The binder covers a largely hydrophobic patch of strands and loops, with acidic residues along one edge, on a metallophosphoesterase from Sulfolobaceae. All structures and binding effects described here are computed, not measured.

Target sequence: MQVVGLGDVECPQHIINFKGILGEMEGITARKYLETNNLIITKLLDLSSDFSTPFVIVHEPPYGVGTGKILNVNVGSRLTRSRILAYRPKVVFHGHSEVQREVYFNETKVISIGSGFLGQFVIYQGEGKYIYINLND

Starting minibinder: NRALRRLRRRRLREAIRLARRIRRIIRRTYYRRRRRLRRLGYSARFIRRYLRRFFRGDININEEPTPAEIAAAQ

Computed backbone of the complex, before any changes:
């Protein structure tokens, strides 16, 4: 099993088979660990963080799509929104949200994977296929 | 295909066990840092807001079985 972090993971050195993308608030120890071990990715399988494939991973939700909530406040990135509108990926997985949710933004399926702290995960099966996991269910 | 369905179910169970372990690691690290910040005198409200930003644990667990893994399961 490959573990893919979409940011805000301060314990990557304790998680087996970890790779990922950075969030906005990585601590120095976690960032140094990822950088030193070459664990920051642009692509993994058919997933990309640079929008070079139809199945995209990003840290922040797109602004105004409704998939980003932290402490019950809507959050979102105008940059993420602009990149989705420009690149028109099939699926975007993002973090930086405490709700698991999927919304179509035009033809793009936008998926919040939720928070691992809250027991919320996504299992990606390739080719845009996925399963939601909520350990509290 | 029966063998493929059994492999997928096994993979799902393994992924759920991994998710439980990951949540435990994230939460243990969070509470360790919370205890330290309390000793330094920070308020409960500040600690919760500060640490929650760092410990969302945005994790996507990945894999479809490869053709080789499918063959090995048969």
């Amino acid at each position: 099993m490959q573990v893919v972090g979409l940011g805000d993971v301060e314990c990557p050195q304790h998680i087996i088979n970890f790779k990922g993308i950075l969030g906005e608030m990585e601590g120095i120890t976690a960032r140094k660990y990822l950088e030193t071990n070459n664990l920051i990715i642009t692509k993994l399988l058919d997933l990309s963080s640079d929008f070079s494939t139809p199945f995209v991973i990003v840290h922040e939700p797109p602004y105004g799509v409704g998939t980003g909530k932290i402490l019950n406040v809507n959050v979102g990135s105008r940059l993420t929104r602009s990149r989705i509108l420009a690149y028109r990926p099939k699926v975007v997985f993002h973090g930086h949200s405490e709700v698991q949710r999927e919304v179509y933004f035009n033809e793009t399926k936008v998926i919040s994977i939720g928070s691992g702290f809250l027991g919320q995960f996504v299992i990606y099966q390739g080719e845009g296929k996925y399963i939601y996991i909520n350990l509290n269910d | 295909n029966r063998a493929l369905r059994r492999l997928r179910r096994r993979r799902l169970r393994e992924a759920i066990r991994l998710a439980r372990r990951i949540r435990r690691i994230i939460r243990r690290t969070y509470y360790r840092r919370r205890r330290r910040l309390r000793r330094l005198g920070y308020s409960a409200r500040f600690i919760r807001r500060y640490l929650r930003r760092f410990f969302r644990g945005d994790i996507n667990i990945n894999e479809e079985p490869t053709p080789a893994e499918i063959a090995a399961a048969q």

The binder's first helix lies across target Met1, Val3, Phe117, Phe121 and Leu135. Its second helix and the following loop approach target Asp8, Glu10 and Glu98, and its strand, residues 58 to 62, forms backbone hydrogen bonds with two target strands. Below, mutated residues belong to the binder and their contact partners to the target.

The first variant changes Arg56 to Ile and Asn60 to Ile. Loop residue Arg56 forms a salt bridge with target Asp8, while Asn60 touches Val122 and hydrogen-bonds to the Tyr124 backbone. The predicted effect on affinity is beneficial. Ile56 lies against Ile70, His96 and Ser115, and Ile60 against Leu6, Phe93 and Ile113. Hydrophobic burial probably outweighs the lost polar contacts, although neither mutation is isolated. This variant becomes the running best.

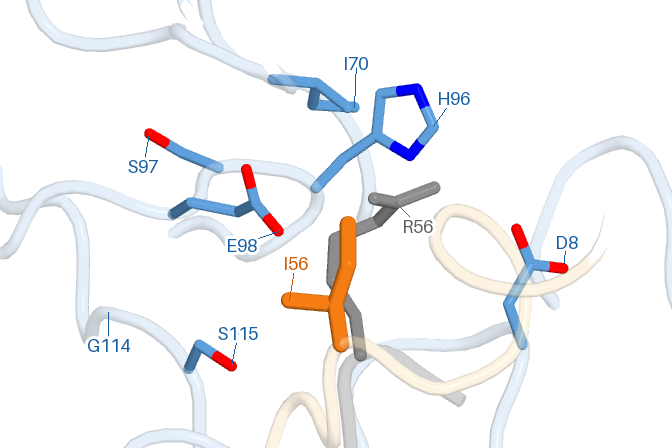
Arg56 to Ile near target Asp8, Ile70 and His96, with the old side chain gray, the new one orange and target residues blue. The close-ups each come from a single predicted structure, whose polar contacts are dashed; the text counts only contacts that most of the models share.

Arg8 to Lys accompanies Ile59 to Lys. Arg8, in the first helix, has no stable partner, whereas Ile59 rests on target Val3 and Phe121. The computed call on binding is unfavorable relative to the running best. Lys8 remains free, and Lys59 sits among Val3, Val9, Phe18 and Phe121, where burying a charge is probably costly.

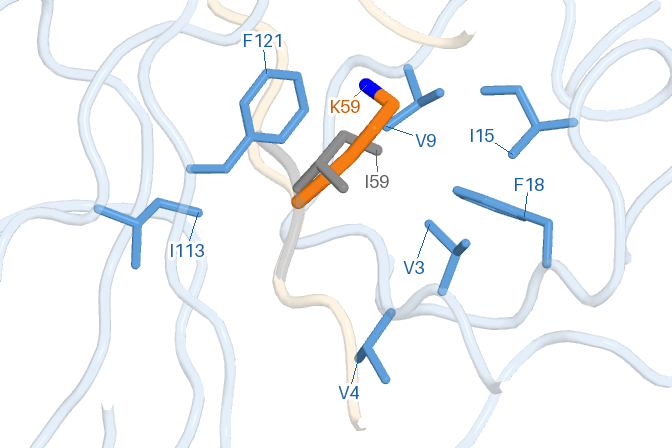
Ile59 to Lys among target Val3, Val9, Phe18 and Phe121.

The next variant combines Glu14 to Asp, Ile25 to Leu, Ile60 to Tyr and Pro67 to Ile. Glu14 grazes target Met1, Ile25 touches Cys11, His14 and Ile15, Ile60 occupies the Phe93 pocket, and Pro67 brushes Leu45. Together they make predicted binding weaker. The pose shifts, Leu25 loses Ile15, and Tyr60 moves to Met1, Val3 and Phe121, suggesting that tyrosine fits the original pocket poorly.

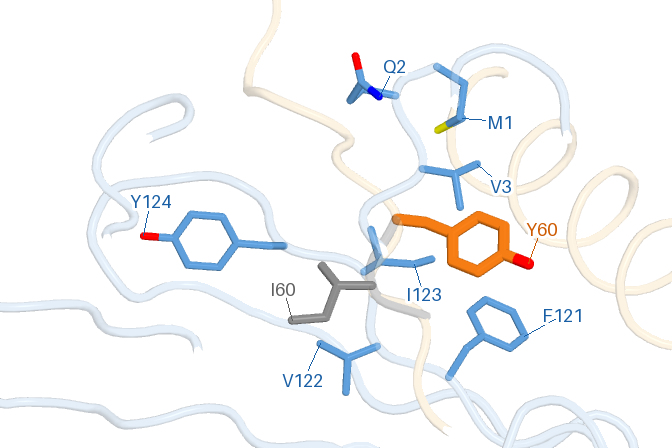
Ile60 to Tyr with target Met1, Val3 and Phe121.

Ala15 to Val comes with Glu64 to Lys. Helical Ala15 touches target Met1 and Ile123, while loop residue Glu64 meets Leu45, Asp46, Tyr124 and Gly126. Weaker binding is computed for the pair. Val15 keeps both partners, but Lys64 only skims Glu127. Loss of the loop's anchoring may outweigh any relief of repulsion from Asp46.

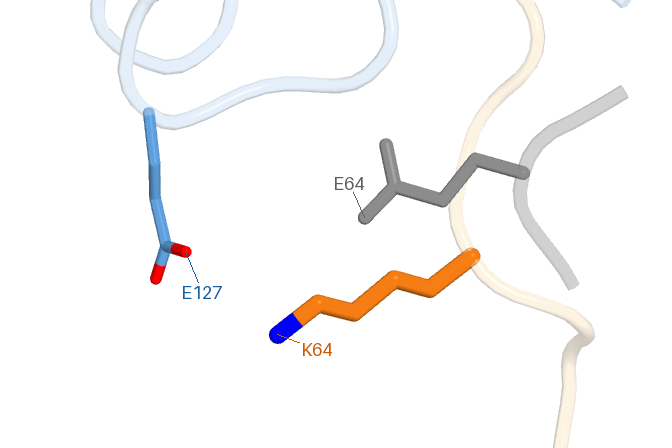
Glu64 to Lys near target Glu127, with the old binder superposed on the new pose.

Ala19 to Met and Ile59 to Leu alter two neighbors of target Phe121, which also touch Leu135 and Val3, respectively. Applied to the running best, they are predicted to be neutral for binding. Met19 additionally reaches Ile123 and Ile133, and Leu59 reaches Phe18, but packing lost elsewhere along the first helix may cancel these gains.

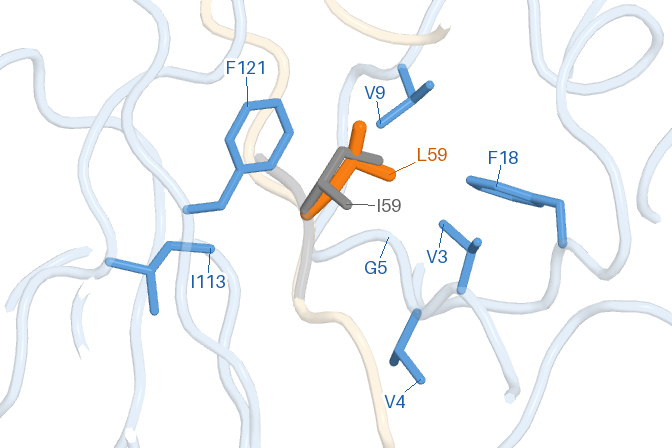
Ile59 to Leu beside target Val3, Phe18 and Phe121.

In the first helix, Arg11 to Gln is paired with Arg27 to Asn. Arg11 grazes target Met1, and Arg27 contacts Phe117 and hydrogen-bonds to its backbone. No effect on affinity is expected. Asn27 still touches Phe117, and binder Arg23 takes over the hydrogen bond, which may compensate.

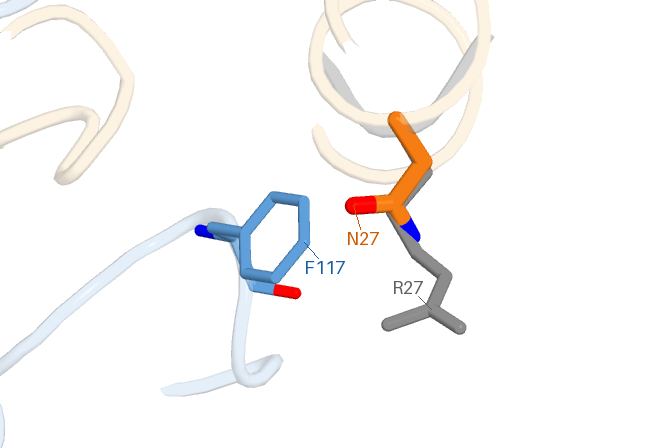
Arg27 to Asn beside target Phe117.

Glu14 to Asn and Ile60 to Leu change a marginal contact with target Met1 and the occupant of the Phe93 pocket. The computed verdict on binding is neutral. Asn14 stays peripheral, while Leu60 retains Phe93 and Ile113 and trades Leu6 for Val4 and Tyr124. The pocket appears to accept either aliphatic shape.

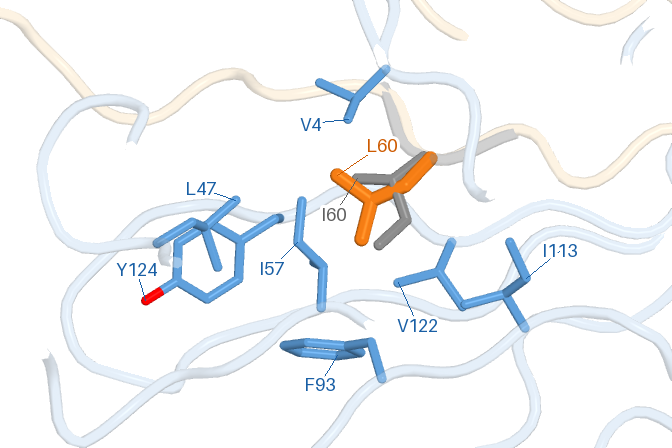
Ile60 to Leu among target Val4, Phe93, Ile113 and Tyr124.

In the strand, Asp58 to His accompanies Ile59 to Trp. Asp58 touches target Leu6 and Gly95 and hydrogen-bonds to the His96 backbone; Ile59 meets Val3 and Phe121. The mutations weaken modelled binding. His58 adds hydrogen bonds to Ser97 and Gly114, and Trp59 reaches Val9, Ile15 and Phe18. Both main binder helices lose contacts, however, perhaps displaced by the added bulk.

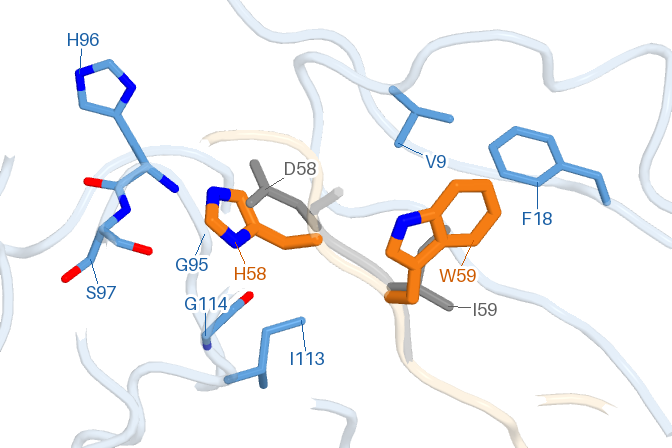
Asp58 to His and Ile59 to Trp near target Val9, Phe18 and His96.

Arg23 to Ile is combined with Asp58 to Asn. Helical Arg23 lies on target Phe117, Phe121 and Leu135 and hydrogen-bonds to Asn136, while Asp58 engages His96. The calculation gives weaker binding. Asn58 adds Ile113 and a hydrogen bond to Gly114, but the shorter Ile23 loses Phe117, Leu135 and Asn136, a plausible source of the penalty.

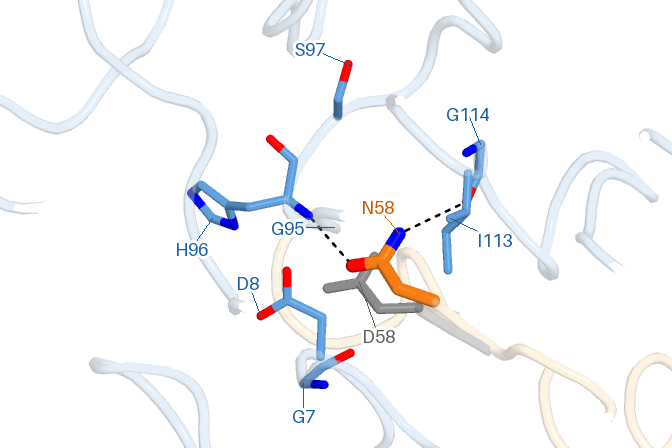
Asp58 to Asn near target His96, Ile113 and Gly114.

Arg23 to Phe now accompanies Asp58 to Asn, replacing the same partners of target Leu135 and His96. This pair is predicted to be neutral for binding. Phe23 retains Phe117, Phe121 and Leu135, and Asn58 bonds to the His96, Ser97 and Gly114 backbones. Only position 23 differs from the preceding variant, so phenylalanine appears to suit it better than isoleucine, probably through longer reach.

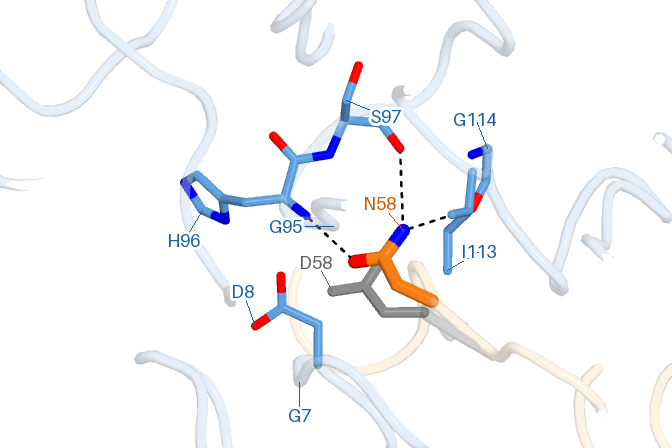
Asp58 to Asn with target His96, Ser97 and Gly114.

Ala19 to Arg and Ile22 to Phe alter the first helix, where Ala19 faces target Phe121 and Leu135 and Ile22 faces Val3, Ile15 and Phe121. The predicted effect on affinity is strongly detrimental. The complex cannot be modelled reliably, so the new contacts are unknown. Extra charge and bulk may be incompatible with this hydrophobic face.

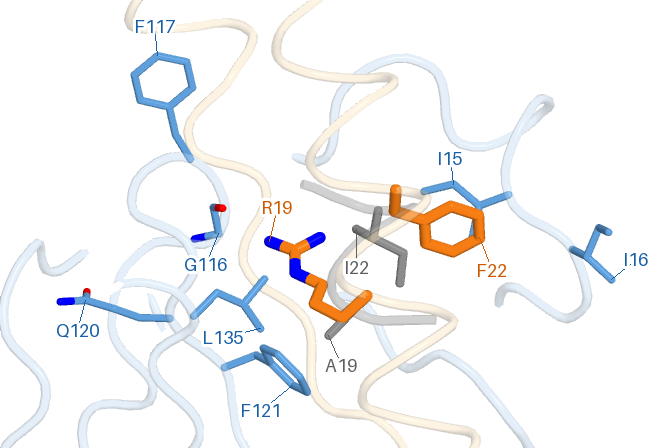
Ala19 to Arg and Ile22 to Phe with target Ile15, Phe121 and Leu135.

Glu63 to Pro and Glu64 to Met replace loop residues that both form backbone hydrogen bonds with target Tyr124. Evaluated for binding, they receive a neutral prediction. Pro63 touches Ile123 and Met64 touches Gln125, and both hydrogen bonds disappear. Removing negative charge near Asp46 may offset that loss.

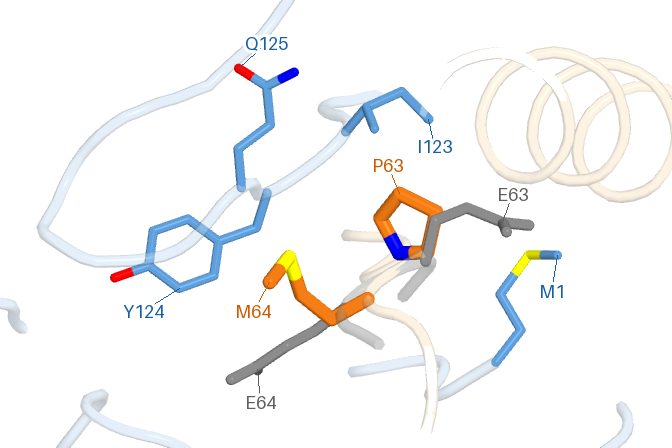
Glu63 to Pro and Glu64 to Met near target Ile123 and Gln125, with the old binder superposed on the new pose.

Glu14 to Leu comes with Arg53 to Glu. Glu14 brushes target Met1, and Arg53, in the second helix, leans on Ile70. Predicted binding is essentially no different. Leu14 remains marginal, and Glu53 touches Ile70 and His96, suggesting that neither original charge is essential.

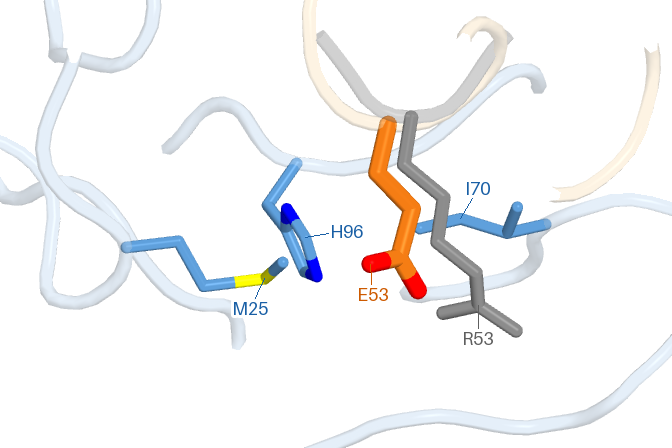
Arg53 to Glu beside target Met25, Ile70 and His96.

Phe54 to Lys is paired with Glu63 to Ala. Phe54, in the second helix, contacts target Glu10 and Met25, while Glu63 contacts Met1, Ile123 and Tyr124. Tighter binding is computed. Lys54 lies against Glu10 and hydrogen-bonds to the Met25 backbone, and Ala63 preserves the Tyr124 backbone bond. Lysine plausibly suits this acidic edge, though either mutation could contribute. Both enter the running best.

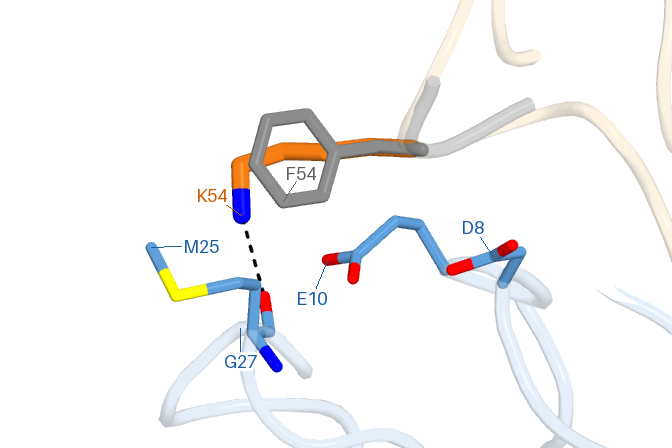
Phe54 to Lys near target Asp8, Glu10 and Met25.

Another variant combines Arg11 to Leu, Arg53 to Val, Asp58 to Asn and Glu64 to Thr. Arg11 grazes target Met1, Arg53 touches Ile70, and Asp58 and Glu64 lie near Asp8 and Asp46, respectively. The set is predicted to benefit binding. Leu11 settles on Met1, Val53 makes little contact, Asn58 bonds to the His96, Ser97 and Gly114 backbones, and Thr64 to that of Gly126. Reduced repulsion and added packing may act together. All four are carried forward.

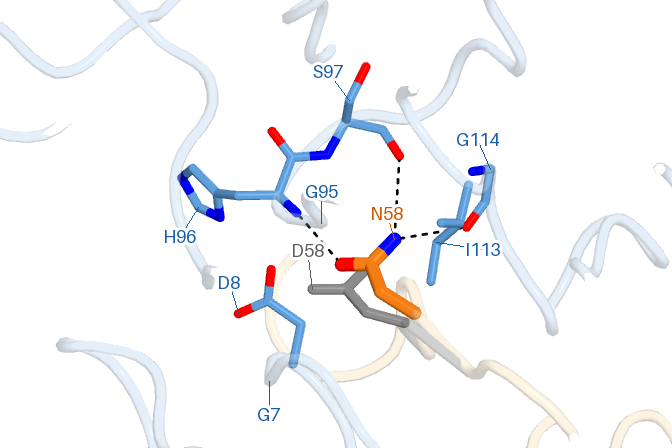
Asp58 to Asn among target Asp8, His96, Ser97 and Gly114.

Arg23 to Val, Ile25 to Gln, Thr29 to Ile and Ile61 to Lys are introduced together. Arg23 reaches target Phe121 and Asn136, Ile25 touches His14, Thr29 touches Cys11, and Ile61 covers Met1 and Ile123. The expected effect on affinity is severely detrimental. Gln25 and Ile29 keep their partners, but Val23 loses Phe121 and Asn136, and Lys61 lies among Val3, Phe121 and Ile123. Shortened reach and buried charge are both likely costs.

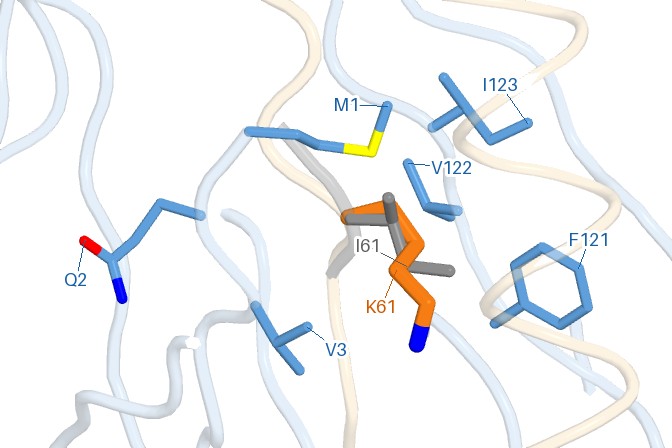
Ile61 to Lys beside target Val3, Phe121 and Ile123.

Tyr30 to Glu accompanies Gly57 to Tyr. Helical Tyr30 rests on target Phe117, and loop residue Gly57 forms backbone bonds with Asp8 and Gly116. The binding prediction is unfavorable. Tyr57 keeps those bonds and presses against Val9 and Glu10, while Glu30 stays on Phe117. Crowding at the loop, or replacing an aromatic partner with a carboxylate, could be responsible.

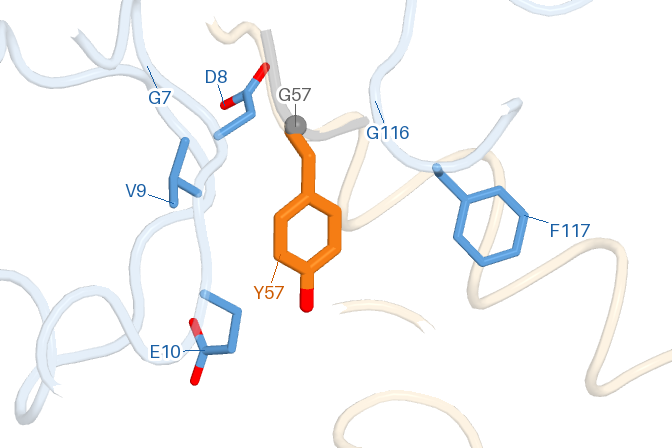
Gly57 to Tyr near target Asp8, Val9, Glu10 and Gly116.

Leu12 to Phe and Ala15 to Phe change first-helix neighbors of target Ile123, which also touch Ile131 and Met1, respectively. They make computed binding weaker. Phe15 keeps its partners, but Phe12 only brushes Ile131, and binder Leu11 and Leu18 lose contacts. The rings may lift this end of the helix.

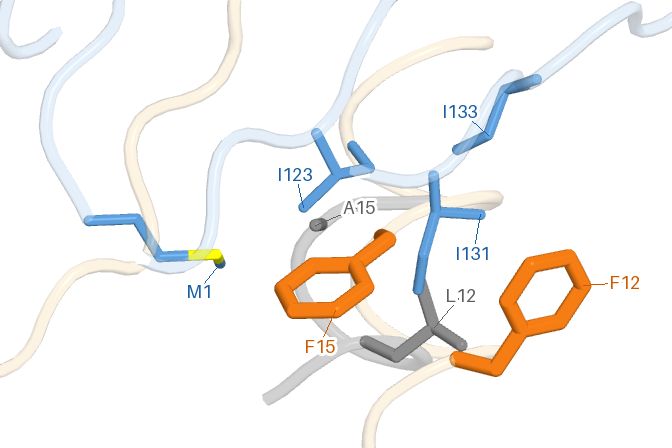
Leu12 to Phe and Ala15 to Phe with target Met1, Ile123 and Ile131.

Leu12 to Phe is also paired with Leu18 to Tyr. Leu12 contacts target Ile123 and Ile131, and Leu18 contacts Met1 and Val3. Essentially unaltered binding is computed. Both positions keep their partners, Phe12 adds Ile133, and Tyr18 adds Ile16 and a hydrogen bond to the Met1 backbone. Why these contacts bring no gain is unclear, but tolerance of Phe12 here suggests that Phe15 burdens the preceding variant.

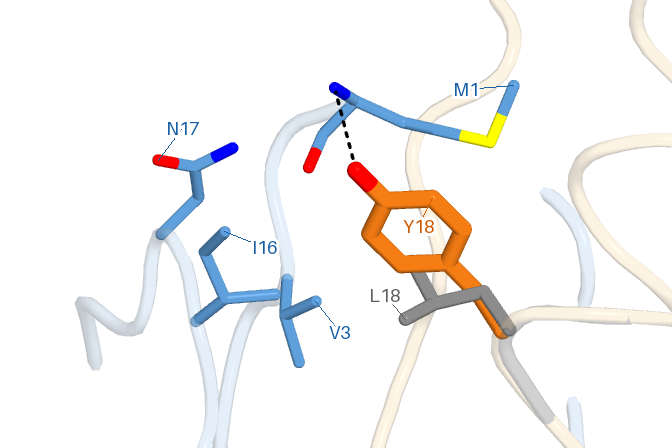
Leu18 to Tyr beside target Met1, Val3 and Ile16.

The best design overall carries Arg11 to Leu, Arg53 to Val, Phe54 to Lys, Arg56 to Ile, Asp58 to Asn, Asn60 to Ile, Glu63 to Ala and Glu64 to Thr. It is predicted to bind far better than the starting design, with a confidently modelled interface.

Final sequence: NRALRRLRRRLLREAIRLARRIRRIIRRTYYRRRRRLRRLGYSARFIRRYLRVKFIGNIIINATPTPAEIAAAQ

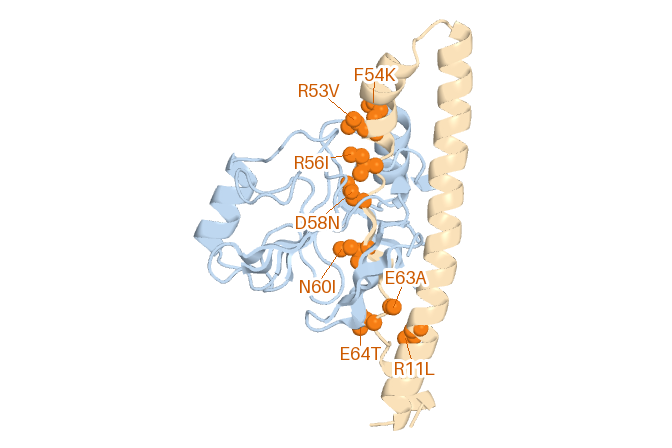
The final complex, with the target pale blue, the binder pale orange and side chains that differ from the start as orange spheres.

The predictions favor a binder whose strand pairs with the target backbone and presents medium-sized aliphatic side chains: isoleucine or leucine at 59 and 60, and isoleucine at 61 and at loop position 56. The first helix carries much of the remaining interface, with alanine at 15 and 19, hydrophobic residues at 11, 12, 18 and 22, and a far-reaching arginine or phenylalanine at 23. Near the target's acidic residues, the favored combinations place lysine at 54 and neutral hydrogen-bonding side chains at 58 and 64.

Because mutations occur in groups, these individual preferences remain inferences. With that caution, the predictions argue against lysine at 59, 61 or 64, short branched residues at 23, large aromatics at 15, 57, 59 or 60, and arginine at 19 together with phenylalanine at 22.